Student: The target is an ASCH domain-containing protein from a marine sediment metagenome.

Target sequence: MALENWVKLPVGKVVCMRFKEYRVTPREITDPFWKTPRTVESLLFLVSHVDGKPVDKTFSVVSEKLALEFKPYLEDGSYRGYEWCLVKDAPGFVAPRIAKRTRI

Starting nanobody, numbered sequentially: EVQLVESGGGVVQPGGSLRLSCAASGSSISDNDLAWYRQAPGKQRELVALIDEYLVIVSADSVKGRFTISRVNAKDTVYLQMNSLRPEDTALYYCYMAIENPFSLRIYWGQGTLVTVSS

Tutor: All structures and binding effects here are computed, with nothing measured.

Student: What happens when binder Leu105, in CDR3, goes to Gly?

Tutor: Leu105 packs against target Ile29 and Phe93, and its backbone hydrogen-bonds with that of target Glu28 and Thr30. With Gly, predicted affinity is far lower. The model finds no reliable binding mode, probably because Gly removes a hydrophobic anchor and loosens the paired backbone.

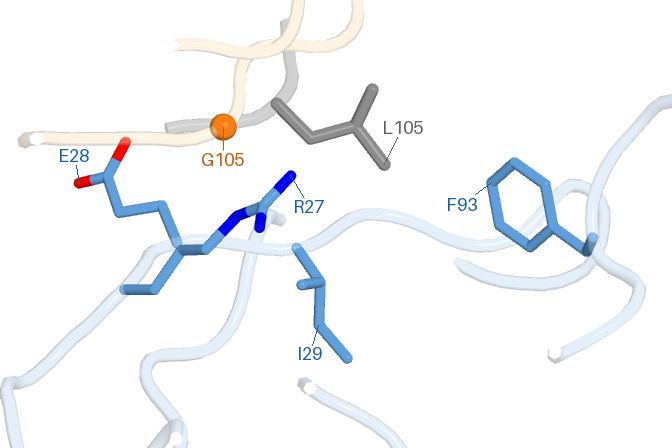
Binder Leu105 to Gly near target Ile29 and Phe93, with the old side chain gray, the new residue orange and the target's residues blue. Throughout, dashed lines are the polar contacts of just the one model drawn; the text follows the consensus of the predictions, so the two can differ.

Student: And Pro102 to Asp, in the same loop?

Tutor: Pro102 rests against target Trp6. This candidate comes out far behind in the prediction. Its placement is uncertain, so the cause is unclear, though this version of the loop may depend on proline's rigidity.

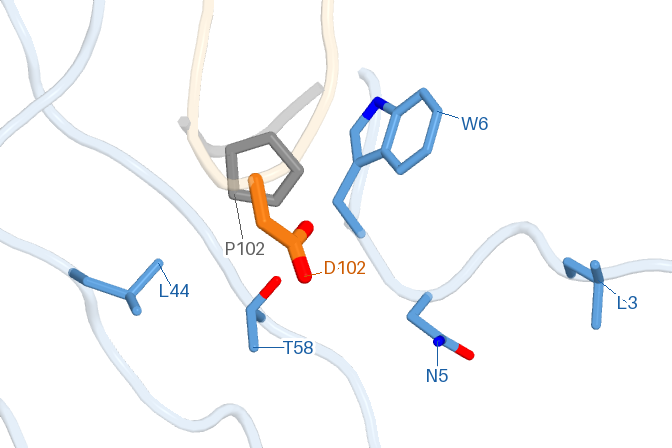
Binder Pro102 to Asp near target Trp6, Leu44 and Thr58.

Student: What about Pro102 to Asp together with Ser104 to Tyr and, in CDR2, Tyr54 to Phe?

Tutor: Pro102 contacts target Trp6, Ser104 target Glu28, and Tyr54 target Pro10. The calculation favors the combination, which becomes the template for further edits. Phe54 now covers target Lys8 as well as Pro10, Tyr104 lies against Glu28, and Asp102 meets target Leu44 while hydrogen-bonding to target Thr58 and Ser60. Binder Asp31 also approaches the like-charged target Glu4. No single edit can take the credit, but Asp102 fared badly alone, so its effect seems to depend on context.

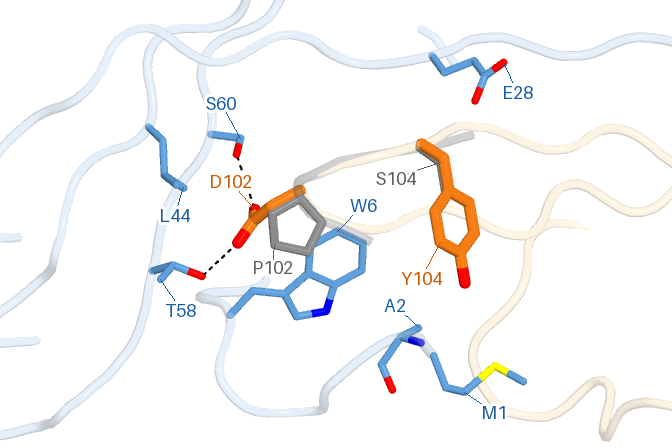
Binder Pro102 to Asp and Ser104 to Tyr near target Trp6, Glu28, Leu44, Thr58 and Ser60.

Student: How does Ile107 to Asn fare?

Tutor: This CDR3 residue pairs its backbone with target Thr30 and packs against target Asp31. With Asn, the nanobody is much less likely to bind, by the model. No trustworthy complex emerges. Branched Ile suits an extended strand, and Asn may hold that shape poorly.

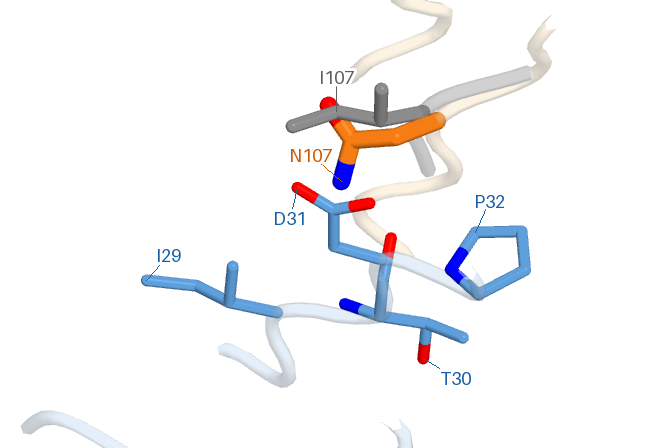
Binder Ile107 to Asn, overlaid on the template's pose, near target Thr30 and Asp31.

Student: Suppose Phe103 goes to Leu.

Tutor: Phe103, also in CDR3, bonds backbone to backbone with target Glu28. Leu is strongly disfavored by the calculation, and the pose becomes doubtful. Leu could make the same bond, so the ring's size or shape may be what matters.

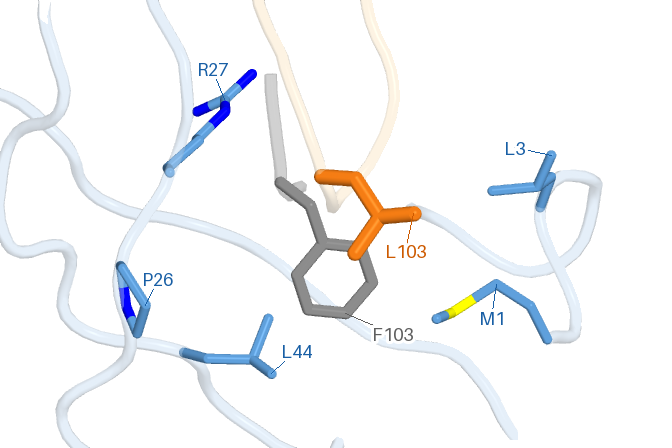
Binder Phe103 to Leu near target Pro26, Arg27 and Leu44.

Student: What if Asp102 to Pro, Tyr104 to Ser and Ile107 to Gly come together?

Tutor: On the target, Asp102 engages Leu44, Thr58 and Ser60, Tyr104 touches Glu28, and Ile107 holds Thr30 and Asp31. Predicted affinity is much lower, with no dependable pose. A flexible Gly could unsettle the strand, but these edits cannot be judged separately here.

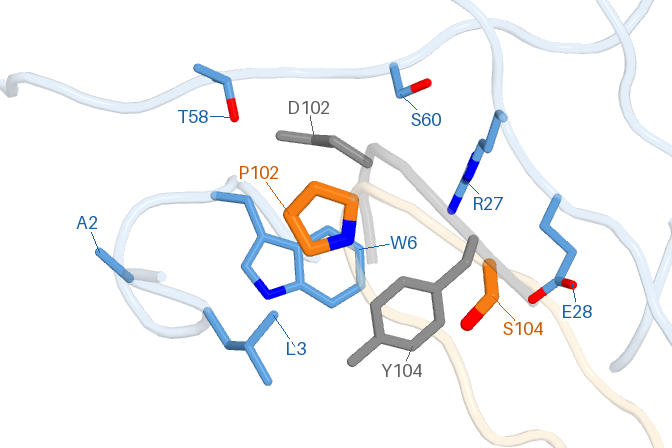
Binder Asp102 to Pro and Tyr104 to Ser near target Trp6, Glu28, Thr58 and Ser60.

Student: And Phe103 to Gln?

Tutor: Again the residue replaced is one whose backbone pairs with target Glu28. The candidate falls far behind in the prediction, and the model cannot place it reliably. With both nonpolar Leu and polar Gln faring badly, the aromatic ring plausibly supports the loop's fit.

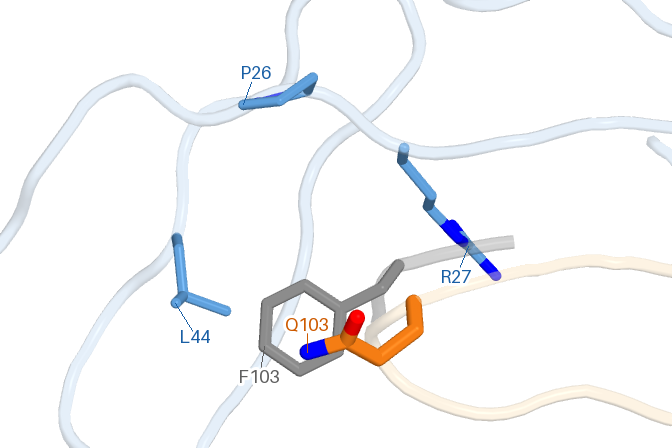
Binder Phe103 to Gln near target Pro26, Arg27 and Leu44.

Student: What does Asn101 to Met do?

Tutor: Asn101, in CDR3, lies against target Trp6 and makes a backbone hydrogen bond with target Arg27. The calculation strongly disfavors Met and yields no convincing arrangement. A compact polar residue may shape this turn in a way that long, nonpolar Met cannot.

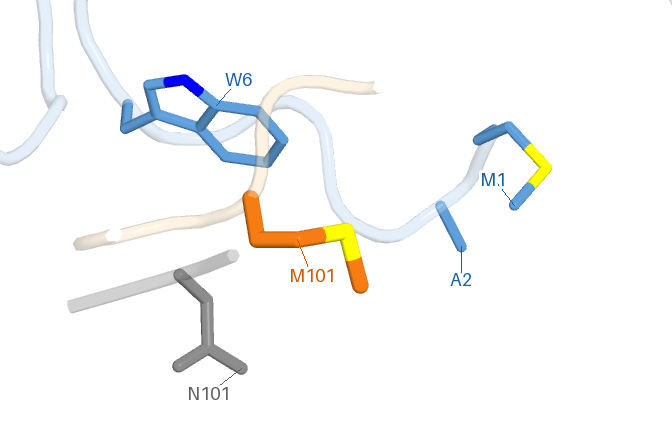
Binder Asn101 to Met near target Met1, Ala2 and Trp6.

Student: How about Arg106 to Gln?

Tutor: This CDR3 arginine only grazes target Thr30. By the model, Gln makes binding far less likely. Gln106 packs against Thr30 and hydrogen-bonds to its backbone, while binder Asn101 loses target Trp6. The loop may shift, but these contacts hardly explain so large a drop.

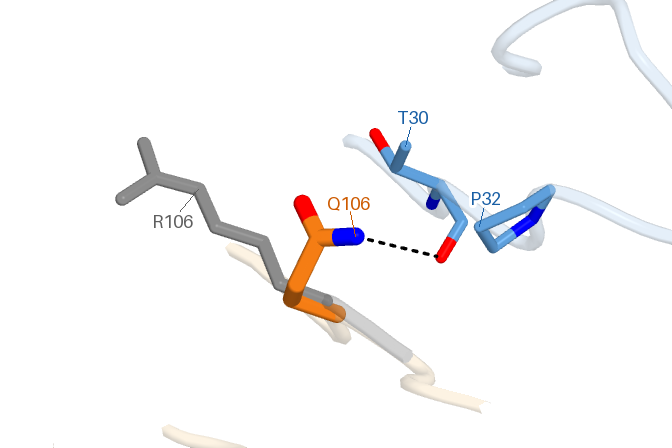
Binder Arg106 to Gln near target Thr30 and Pro32.

Student: Over in CDR2, what about Leu50 to Ser?

Tutor: Leu50 covers target Pro91 and Gly92. With Ser, the candidate lands well behind in the prediction, by a large margin. Ser50 keeps only Pro91, binder Asp52 loses that proline, and Phe54 loses target Lys8. Binder Asp33 gains a salt bridge to Lys8 and the like-charge pairing with target Glu4 disappears, but apparently neither offsets the lost nonpolar packing.

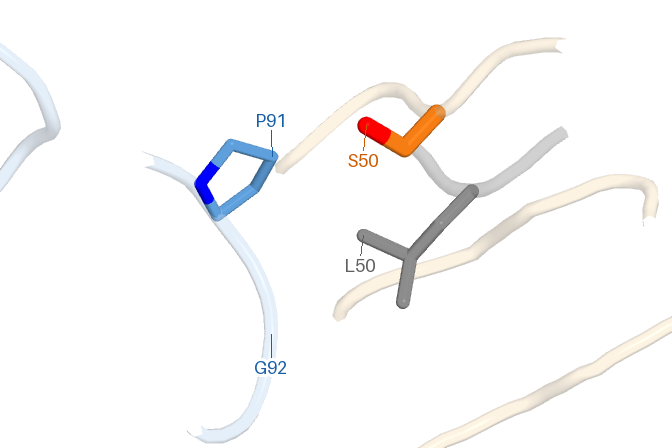
Binder Leu50 to Ser near target Pro91 and Gly92.

Student: And Asp102 to Leu?

Tutor: Asp102 touches target Leu44 and hydrogen-bonds to target Thr58 and Ser60. Predicted affinity is lower with Leu. It packs against target Leu3 and Trp6 instead, Phe103 also reaches Leu3, and binder Asp31 leaves target Glu4. However, Asn101 loses its backbone bond to target Arg27, suggesting that Leu's bulk displaces the loop.

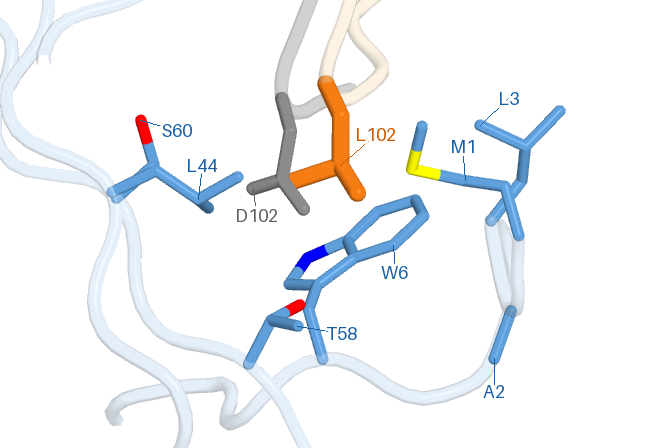
Binder Asp102 to Leu near target Leu3, Trp6, Leu44, Thr58 and Ser60.

Student: What comes of combining Asp33 to Asn, Glu100 to Tyr and Asn101 to Asp?

Tutor: Binder Asp33, in CDR1, just brushes target Gly92. In CDR3, Glu100 packs against target Arg27 and forms a salt bridge with it, while Asn101 contacts Arg27 and target Trp6. The set is heavily disfavored by the calculation, leaving the pose unresolved. Losing the salt bridge is a plausible cause, though any of these edits could contribute.

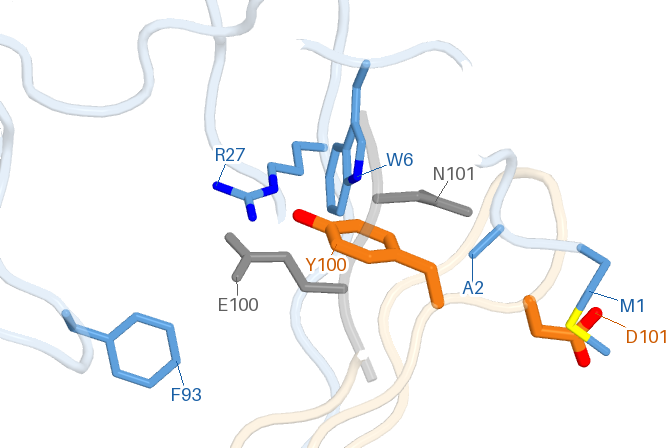
Binder Glu100 to Tyr and Asn101 to Asp, overlaid on the template's pose, near target Trp6, Arg27 and Phe93.

Student: What about Asp102 to Pro by itself?

Tutor: That gives up the hydrogen bonds to target Thr58 and Ser60 from a residue that also touches Leu44. Predicted affinity is about the same, and the template keeps Asp. Pro packs against target Trp6 and Leu44, which may compensate. The earlier gain therefore probably owes more to Phe54, Tyr104 or both.

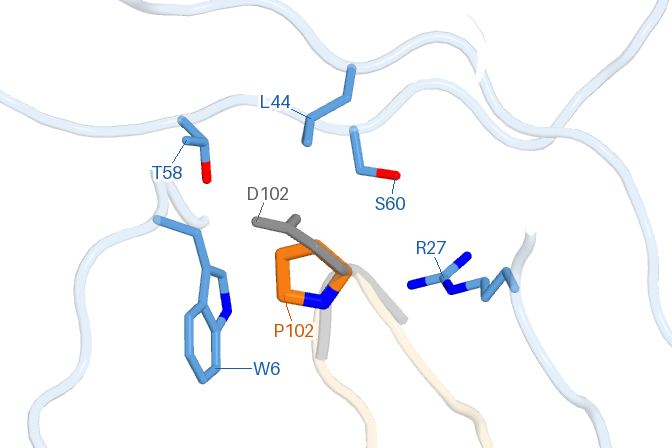
Binder Asp102 to Pro near target Trp6, Leu44, Thr58 and Ser60.

Student: And Tyr104 to Asn?

Tutor: Tyr104 leans on target Glu28. The Asn candidate is far less likely to bind, by the model, and has no well-defined pose. The ring may steady a loop carrying Asp102, which also fared badly alongside the original Ser104.

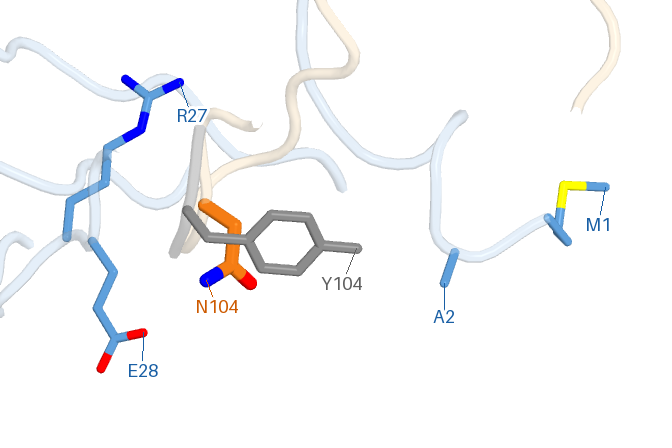
Binder Tyr104 to Asn near target Arg27 and Glu28.

Student: What happens with Ile57 to Asn?

Tutor: Ile57, in CDR2, makes only glancing contact with target Pro91. Asn comes out ahead in the prediction and joins the template. Its contact with Pro91 is just as marginal, so the interface offers no clear explanation.

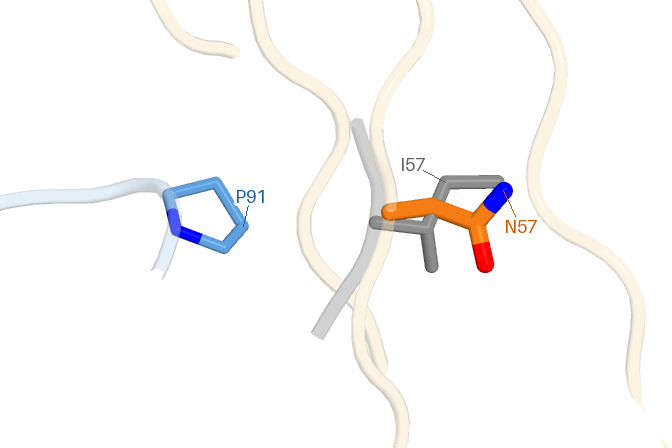
Binder Ile57 to Asn near target Pro91.

Student: And its neighbor, Val56 to Ala?

Tutor: Val56 packs against target Val11 and Pro91. Predicted affinity is higher with Ala, and the edit is carried forward. Both contacts persist, so perhaps a smaller side chain fits this spot more comfortably.

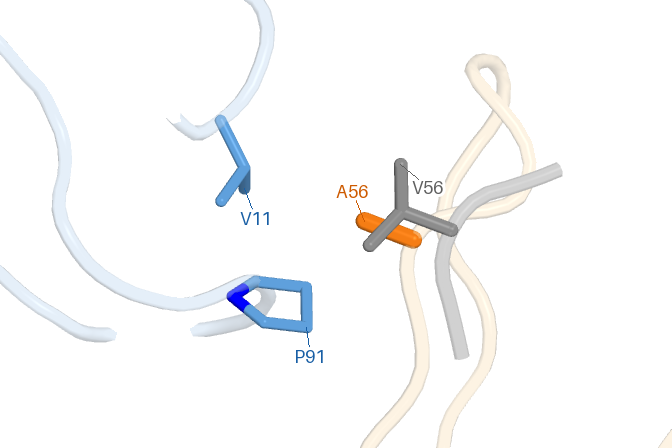
Binder Val56 to Ala near target Val11 and Pro91.

Student: Which design is best overall?

Tutor: The one carrying Tyr54 to Phe, Val56 to Ala, Ile57 to Asn, Pro102 to Asp and Ser104 to Tyr. It comes out far ahead of the start in the prediction, with a confidently modelled interface.

Final sequence: EVQLVESGGGVVQPGGSLRLSCAASGSSISDNDLAWYRQAPGKQRELVALIDEFLANVSADSVKGRFTISRVNAKDTVYLQMNSLRPEDTALYYCYMAIENDFYLRIYWGQGTLVTVSS

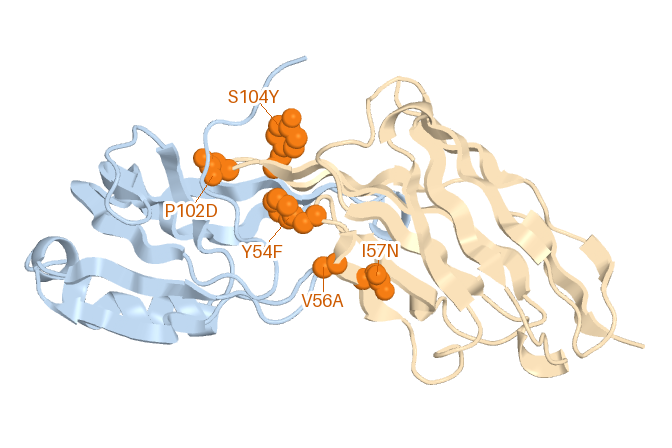
The final complex, with the target pale blue, the binder pale orange and side chains that differ from the start as orange spheres.

Student: So what does this target want from a binder?

Tutor: The predictions favor a CDR3 whose backbone pairs with target Glu28 and Thr30. Along it, they favor aromatic Phe103, hydrophobic Leu105 against target Ile29 and Phe93, branched Ile107, and compact Asn101 beside target Trp6. Arg106 and Tyr104 are worth keeping despite their sparse contacts, with Tyr104 no longer packing against the target in the final model. Position 102 accepts Pro, or Asp in the company of Phe54 and Tyr104, and does less well with Leu.

In CDR2, the calculation favors Leu50 over target Pro91 and Gly92, small Ala56 beside target Val11, and polar Asn57 at the edge, with Phe54 lying across target Lys8 and Pro10. The modelled interface also holds salt bridges from binder Glu53 to target Lys8 and binder Glu100 to target Arg27, while framework Arg45 and Trp109 pack against target Phe33, though none of these is edited alone.

The predictions argue against shrinking the hydrophobic anchors, removing the CDR3 rings, or giving up close packing for a new hydrogen bond or salt bridge.